# Fitting a helical minibinder to a bacterial globin

How does a small helical protein hold on to a surface that is part grease and part charge? That was the problem posed by this site on a globin from Croceicoccus naphthovorans. Aromatic rings, leucines and methionines lay beside arginines, glutamates and stretches of exposed backbone. A binder had to cover the nonpolar surface while offering something in return to any polar group it took out of water.

The target sequence: MTTVREPTTPYEALGGADTFRRIVDRFYDLMDSEPRFAELRAMHAADLAPMREALASFLGGWAGGPRDWFEANPGRCMFSVHGEFPIDATTAGQWADAMKQAISEADMPSADLAAQLSQRLTAMARAMGAN

The starting binder, 83 residues long: SRERRRRRLENELRFYEAYLEFQMETPGFRRRFPESHPLVRRFRRLLREARRYIEEGRLEEAREVAREIQEVFEELSREINEN

Structure prediction before any mutation:
């Protein structure tokens, strides 16, 4: 019997690339379609496709997955790169709310890790908006 | 400005702290990279040092430590993805 390797990262434990693509696609779908995210949407270009790719790659790598985003953006993190845009409590809250909902709607193998992902991402977003 | 540089450092540290804590929520990660692992120990030591420098207002020293944190982050990320 082939032994299934125990996941050594949240990325693997949450379902890898497919999971992060589902989360990010839903996150941007919510942002693009719902009026309650209008201020956050206004900070983005008309075409969200580049941002879908960038955020999925960033979050995957942050969770312990492939390092594609970090190799393309040496010495940076996505929050640091966007730190020169005005980010206020309103848009940070919208980011957190959209991300929390997107995570809650993803069918993920571990409820505990999904909750941890949601809590950590929303806390980071709100901390940036408090500045 | 000095205040903007402080805030950027603080956000950078939040990112690295959250990264490490999230990895540590995964039992397989803890077994492969326990608290006694040299990279984990160095990561935590540097995070504490950077926080201390920020609290003391020593932003240049904090930035230098943050650069070291980035190097450890990159090394740990590479080892995580090696089989």
């Amino acid at each position: 019997m082939t032994t299934v390797r125990e996941p050594t990262t949240p990325y693997e434990a949450l379902g890898g690339a497919d999971t992060f693509r589902r989360i990010v696609d839903r996150f941007y779908d919510l942002m693009d379609s719902e009026p309650r995210f209008a201020e956050l949407r206004a900070m983005h270009a008309a075409d969200l496709a580049p941002m879908r790719e960038a955020l999925a790659s960033f979050l995957g790598g942050w969770a312990g997955g492939p390092r594609d985003w970090f190799e393309a953006n040496p010495g940076r993190c996505m929050f640091s790169v966007h730190g020169e845009f005005p980010i206020d409590a309103t848009t940070a809250g919208q980011w957190a709310d959209a991300m929390k909902q997107a995570i809650s709607e993803a069918d993920m193998p571990s409820a505990d890790l999904a909750a941890q992902l949601s809590q950590r991402l929303t806390a980071m977003a709100r901390a940036m908006g408090a500045n | 400005s000095r205040e903007r540089r402080r805030r950027r450092l603080e956000n950078e540290l939040r990112f690295y702290e959250a990264y490490l804590e999230f990895q540590m929520e995964t039992p397989g990660f803890r077994r492969r990279f326990p608290e006694s692992h040299p990279l984990v120990r160095r990561f935590r030591r540097l995070l504490r040092e950077a926080r201390r420098y920020i609290e003391e207002g020593r932003l240049e020293e904090a930035r230098e430590v943050a650069r070291e944190i980035q190097e450890v982050f990159e090394e740990l990320s590479r080892e995580i993805n090696e089989n």

All the structures and outcomes here were computed, and none was measured in an experiment. A script chose the mutations, and each mutant was built on the best binder so far, the current lead, and compared with it.

## R7E, E25R, R31I and N81K

Together, R7E, E25R, R31I and N81K were predicted to impair binding. The binder's Glu25 and Arg31 had formed salt bridges with target Arg120 and Glu6. Both were lost, although Arg25 found a new partner in target Asp112. Lys81 dropped a hydrogen bond to the backbone of target Gly65, while position 7 stayed against target Asn131. The lost polar contacts plausibly outweighed the gains, but no single mutation could be blamed.

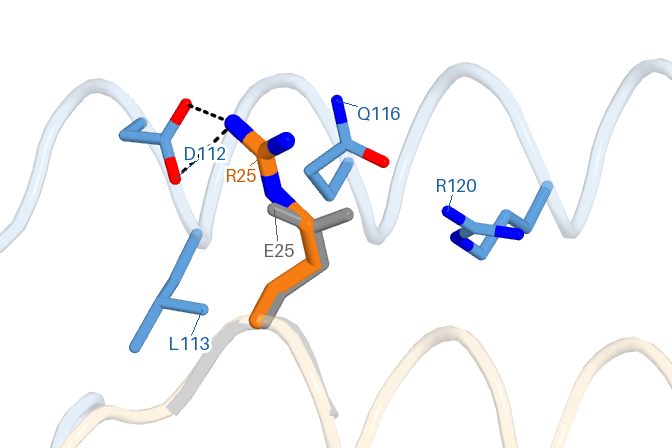
E25R beside target Asp112, Gln116 and Arg120, with the old side chain in gray, the new one in orange and target residues in blue. Only one of the repeated predictions is pictured each time, with dashes for its possible hydrogen bonds; the text counts only contacts that most of the models share.

## F22V

F22V alone gave what was expected to be a weaker binder. In the binder's first helix, Phe22 had spanned target Pro10, Trp62, Ala63, Gln116, Leu117 and Arg120. Valine reached only Pro10 and Arg120. Being hydrophobic was apparently not enough without the reach of the ring.

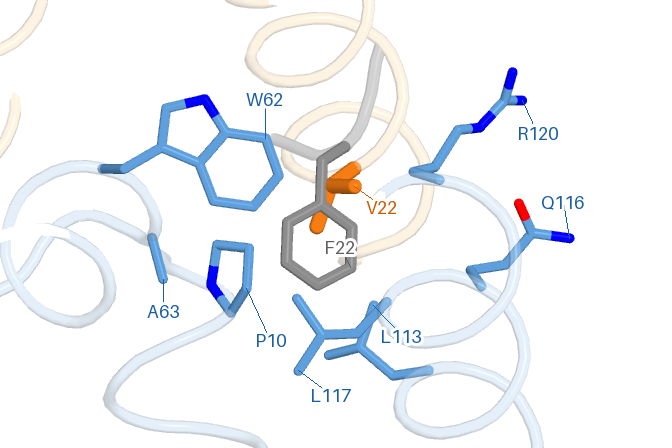
F22V among target Pro10, Trp62, Leu117 and Arg120.

## Q23Y, Q70R and E74Q

The prediction for Q23Y, Q70R and E74Q was impaired binding. Tyr23 actually covered more of the target than glutamine had, adding hydrogen bonds to the backbone of Ala63 and Gly64. In the binder's fourth helix, however, Arg70 left target Gly75, Gln74 had no lasting partner, and Asn81 lost its hydrogen bond. Gains in one place may have been paid for in another.

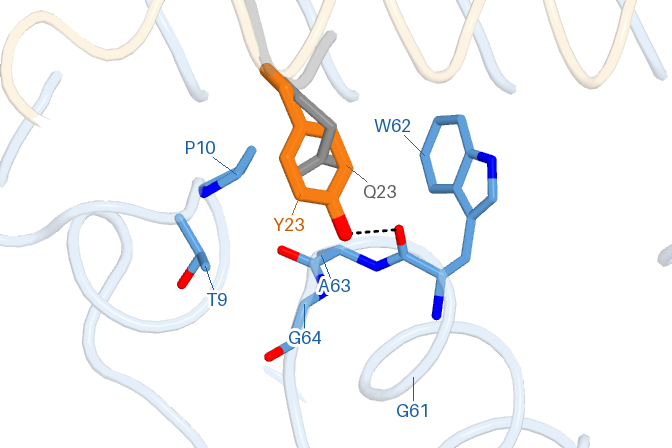
Q23Y with target Thr9, Pro10, Trp62, Ala63 and Gly64.

## F15M, E21A and F29W

With F15M, E21A and F29W, predicted binding was essentially unchanged, so the starting design remained the current lead. Met15 kept the phenylalanine's contacts with target Phe58, Phe70 and Cys77, suggesting that this patch did not require an aromatic partner. Position 21 still only grazed target Arg120, and Trp29 made a hydrogen bond between its backbone and that of target Thr8.

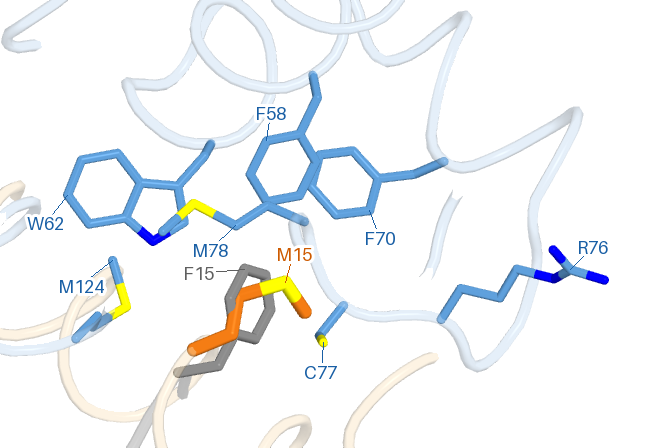
F15M facing target Phe58, Trp62, Phe70 and Cys77.

## F22M, Q23F, G28K and Q70V

The mutant carrying F22M, Q23F, G28K and Q70V was expected to be a much weaker binder. Met22 lost touch with target Gln116 and Arg120, and Phe23 could not reproduce glutamine's hydrogen bond to the backbone of target Trp62. Lys28 brought a positive charge near target Arg5, and Val70 let go of target Gly75. Binder Glu25 also lost its salt bridge. Any of these could have contributed.

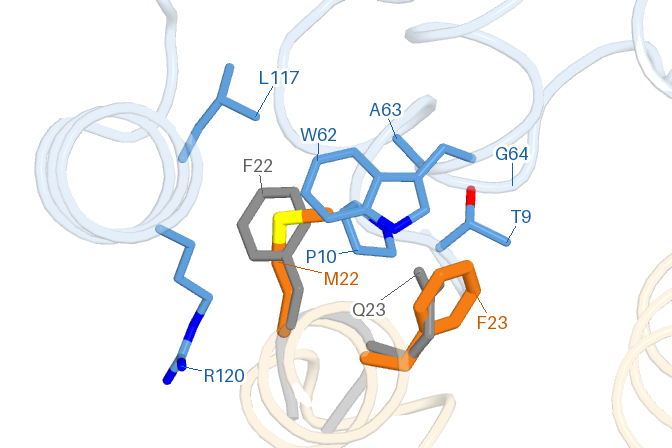
F22M and Q23F with target Pro10, Trp62, Ala63 and Leu117.

## G28Y

On its own, G28Y was predicted to impair binding. Gly28, early in the binder's second helix, had only brushed the target loop from Glu6 to Thr8. Tyrosine lay against Pro7 and Thr8 in that loop, while binder Thr26 traded target Thr8 for Pro10. Perhaps the large ring crowded its neighbors, although the contacts alone did not settle the cause.

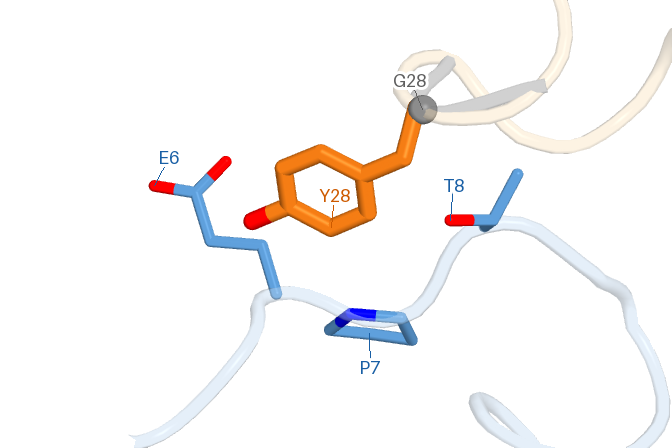
G28Y alongside target Glu6, Pro7 and Thr8.

## E25V, G28M and F73Y

A weaker binder was also expected from E25V, G28M and F73Y. Val25 touched target Leu113 but gave up the salt bridge to target Arg120. Met28 put another long side chain against the target's Glu6 to Thr8 loop, and Tyr73 largely lost the phenylalanine's hold on target Phe70. The individual costs could not be separated.

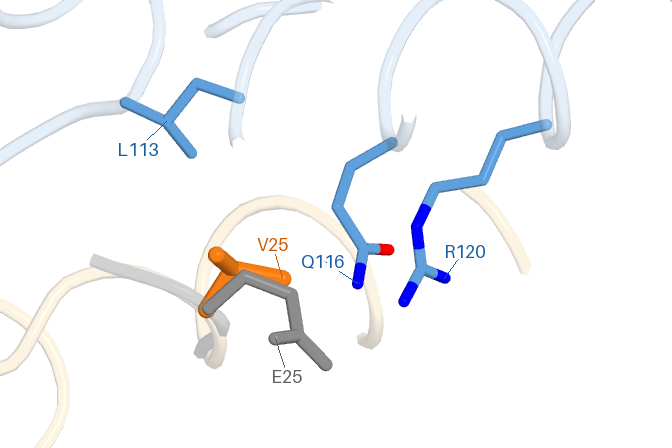
E25V near target Leu113, Gln116 and Arg120.

## Y19Q

The single mutation Y19Q was predicted to improve binding, and this mutant became the current lead. Tyr19, in the binder's first helix, had simply rested against target Trp62. Glutamine kept that contact and added a hydrogen bond to target Arg67, so a flexible amide seemed to suit this border between ring and charge. Elsewhere, binder Phe29 engaged target Thr8, while binder Phe73 left target Phe70.

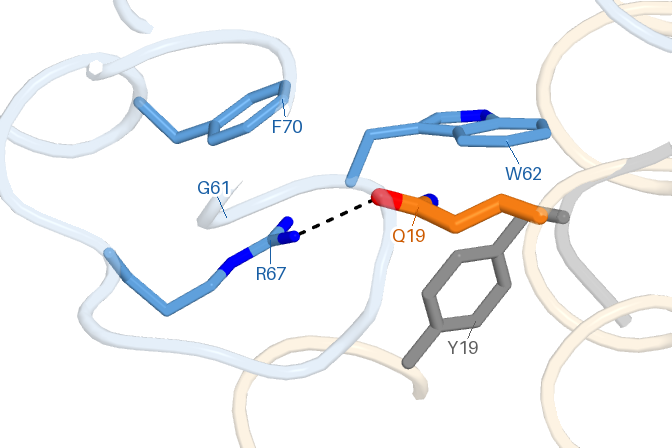
Y19Q with target Gly61, Trp62, Arg67 and Phe70.

## E21R, E25N, P27G and R31M

Combining E21R, E25N, P27G and R31M was predicted to impair binding severely. In the current lead, Glu21 and Glu25 both paired with target Arg120, and Arg31 paired with target Glu6. The mutant could not be placed reliably on the target, so its contacts were unknown. Removing those complementary charges was a likely cause, and exchanging proline for glycine may also have loosened the binder's second helix.

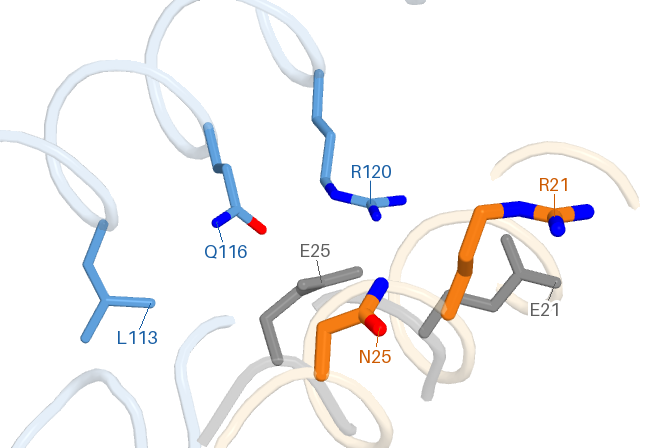
E25N and E21R, overlaid on the earlier design's pose, near target Leu113, Gln116 and Arg120.

## R14Y, A18Y and F22W

R14Y, A18Y and F22W produced what was expected to be a far weaker binder. Each new ring found the target: Tyr14 at Met124, Tyr18 at Arg120, and Trp22 reaching as far as Leu14. Yet position 22 lost target Gln116 and Arg120, and binder Gln19 lost its hydrogen bond. So much added bulk on one face may have kept the helix from seating well.

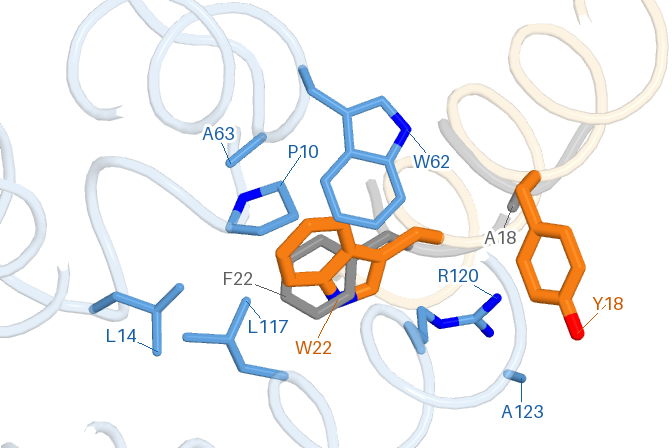
F22W and A18Y among target Pro10, Leu14, Trp62, Leu117 and Arg120.

## E21S, F22I and R31I

For E21S, F22I and R31I, the predicted impairment of binding was large. No dependable bound arrangement emerged, leaving only the old contacts to reason from. The mutations removed salt bridges to target Arg120 and Glu6 and put a short, branched side chain at binder position 22, where valine had already fared poorly.

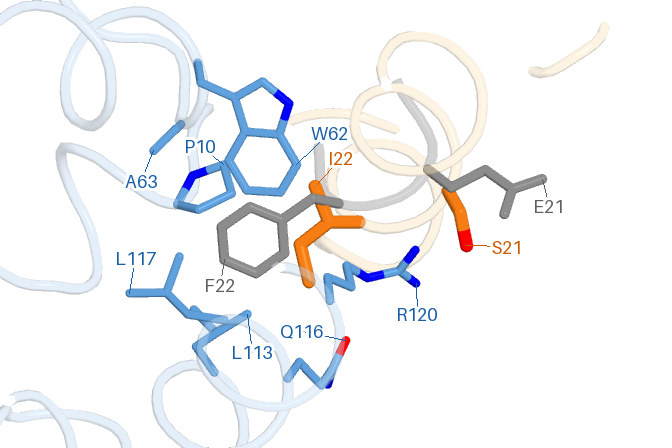
F22I and E21S, superimposed on the earlier design's pose, with target Pro10, Trp62, Leu117 and Arg120.

## E25L, T26I and F73H

The mutant with E25L, T26I and F73H was expected to bind about as well as the current lead and was not kept. In the loop after the binder's first helix, Ile26 retained target Thr8 and Thr9 and added Pro10 and Leu113. Meanwhile, Leu25 lost the salt bridge to target Arg120, and His73 scarcely reached target Arg67. Better nonpolar packing may have offset those losses.

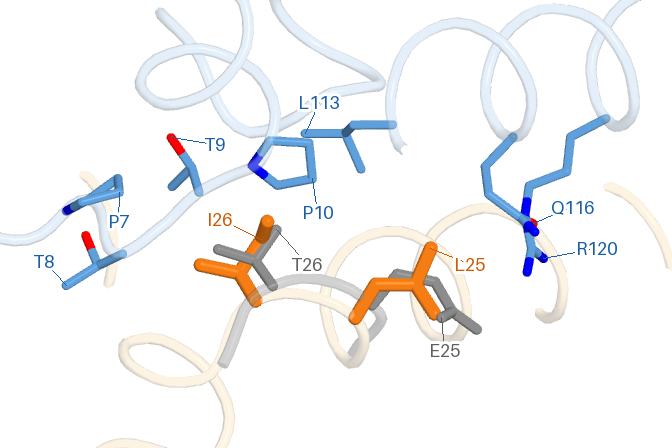
T26I and E25L with target Thr8, Pro10, Leu113, Gln116 and Arg120.

## R14M, Q19D and F22W

R14M, Q19D and F22W were predicted to impair binding greatly. The contacts offered little explanation: Met14 settled on target Met124 and Ala127, Asp19 formed a salt bridge with target Arg67, and Trp22 kept most of the phenylalanine's partners. Binder positions 22 and 25 did both lose target Gln116, as in the earlier F22W mutant. That made tryptophan a suspect, although it was not tested alone.

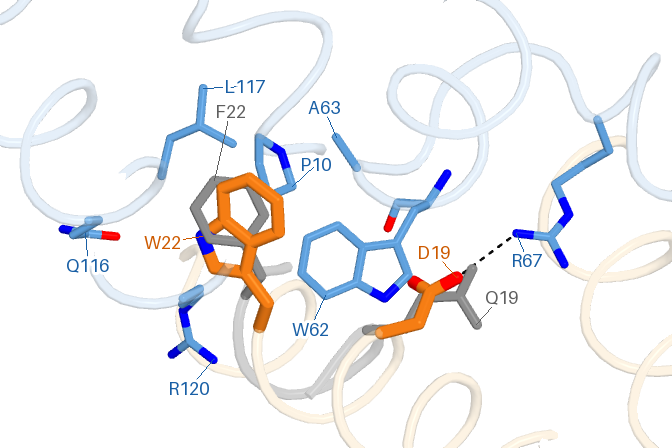
F22W and Q19D beside target Trp62, Arg67, Gln116 and Arg120.

## Q19M

With Q19M alone, the design was expected to be a weaker binder. Methionine, roughly the size of glutamine, still lay against target Trp62, but the hydrogen bond to target Arg67 disappeared. Tyrosine had also touched Trp62 without making a hydrogen bond, so a well-placed polar group was probably glutamine's advantage.

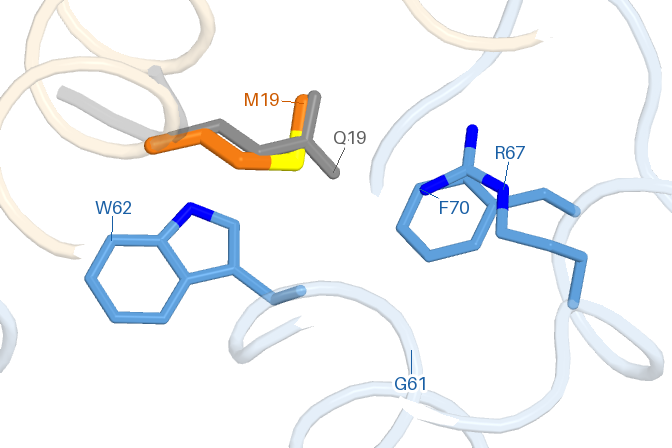
Q19M near target Trp62, Arg67 and Phe70.

## F15L, T26I, G28A and F73I

A stronger binder was expected from F15L, T26I, G28A and F73I, and all four were carried into the current lead. Leu15 kept target Phe58, Trp62 and Met124, released Phe70 and Cys77, and gained a backbone hydrogen bond to Trp62. Ile26 again reached target Pro10 and Leu113, Ala28 met target Glu6 and Thr8, and Ile73 made little contact. Binder Gln19 switched its hydrogen bond from target Arg67 to the Trp62 backbone, which binder Gln23 released. A closer nonpolar fit was a reasonable explanation, but the credit belonged to the set.

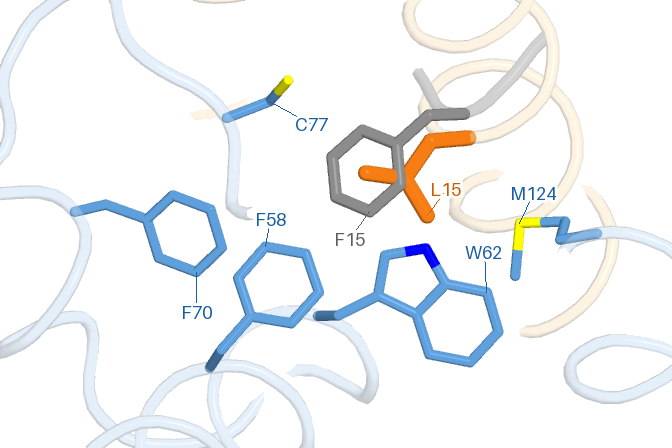
F15L among target Phe58, Trp62, Phe70, Cys77 and Met124.

## F22Q

F22Q by itself was predicted to impair binding sharply. The ring had been surrounded by target Pro10, Leu14, Trp62, Gln116, Leu117 and Arg120, and with glutamine there was no trustworthy placement of the binder. The amide that suited position 19 would presumably shed water here for little return, while filling less space.

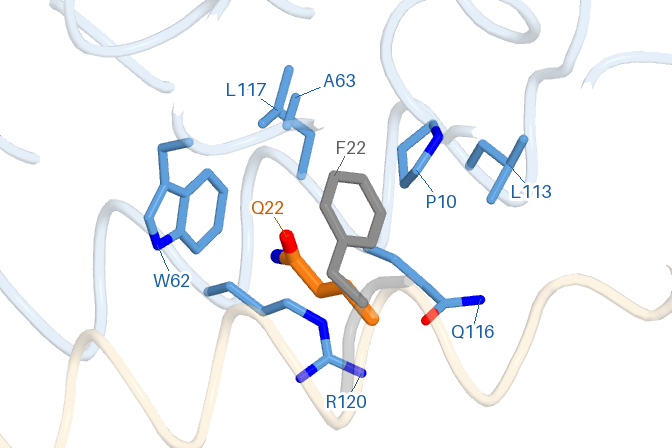
F22Q, laid over the earlier design's pose, with target Pro10, Trp62, Leu117 and Arg120.

## E64R

E64R left predicted binding about where it was and was not retained. Neither glutamate nor arginine at this position in the binder's fourth helix made lasting contact with the target, which probably explained why reversing the charge mattered so little.

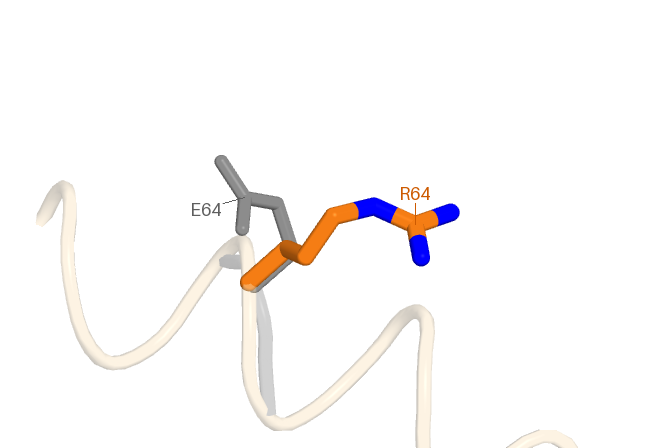
E64R, with no target residue near enough to be drawn.

## A18E, A66L and E79R

The combination of A18E, A66L and E79R was predicted to improve binding and became the current lead. Ala18 had hardly reached the target, whereas glutamate formed a salt bridge with target Arg120 and lay against Met124. Binder Glu25 gave up its own bridge to that arginine. Positions 66 and 79 had no persistent target contact before or after, making Glu18 the likeliest contributor, though indirect effects of the other two could not be excluded.

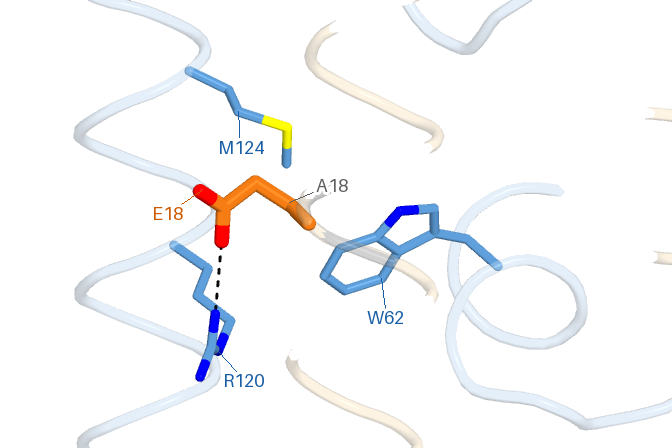
A18E with target Trp62, Arg120 and Met124.

## Q19H, A28V, F29Y and Q70S

No appreciable change in binding was predicted for Q19H, A28V, F29Y and Q70S, and the current lead stayed. His19 preserved glutamine's hydrogen bond to the backbone of target Trp62, consistent with a polar role for this position. Val28 gained contact with target Thr8 as Tyr29 drew away from it, and Ser70 replaced a residue already at the fringe of the interface.

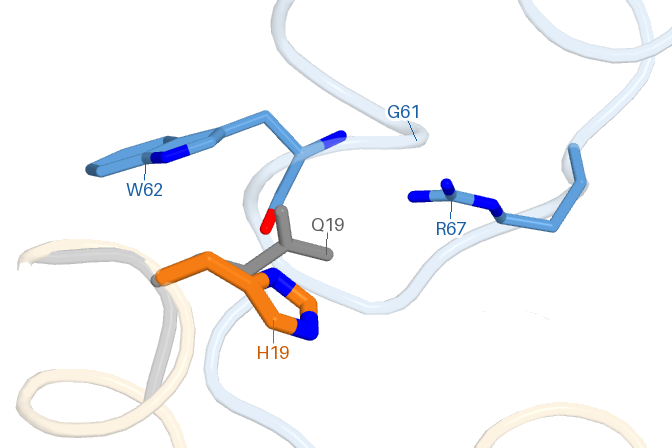
Q19H beside target Gly61, Trp62 and Arg67.

## What this target wants from a binder

The best design overall carried F15L, A18E, Y19Q, T26I, G28A, A66L, F73I and E79R. It was expected to be a much stronger binder than the starting design, and its interface was modelled with confidence.

Its sequence: SRERRRRRLENELRLYEEQLEFQMEIPAFRRRFPESHPLVRRFRRLLREARRYIEEGRLEEAREVLREIQEVIEELSRRINEN

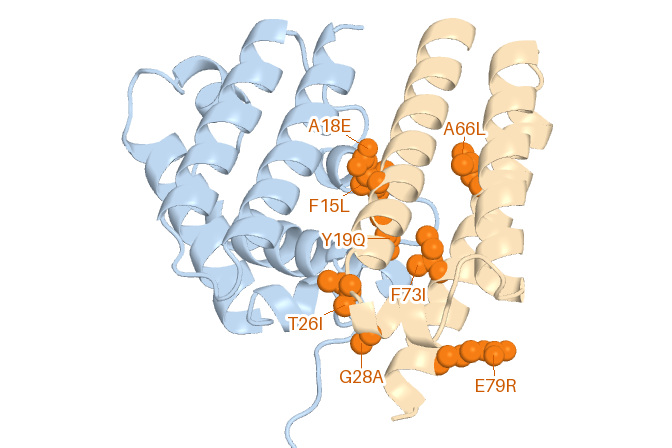
The whole final complex, with the target in pale blue, the binder in pale orange and the side chains that differ from the start as orange spheres.

The predictions favored an interface carried by the binder's first helix and the residues just after it. Its anchor was Phe22, set among target Pro10, Leu14, Trp62 and Leu117. Position 15 accepted several nonpolar side chains against target Phe58. Position 19 did best with a neutral side chain that formed a hydrogen bond, namely glutamine or perhaps histidine.

Evidence from combined mutations also favored an acidic partner for target Arg120, supplied in the end by Glu18, along with isoleucine at 26 against target Pro10 and Leu113, a small residue at 28, and Arg31 opposite target Glu6.

The predictions argued against a large side chain at binder position 28, a purely nonpolar one at 19, and stripping away several salt bridges at once. Above all, they favored keeping Phe22, since every mutant that replaced it, whether with something smaller, larger or more polar, was expected to be a weaker binder.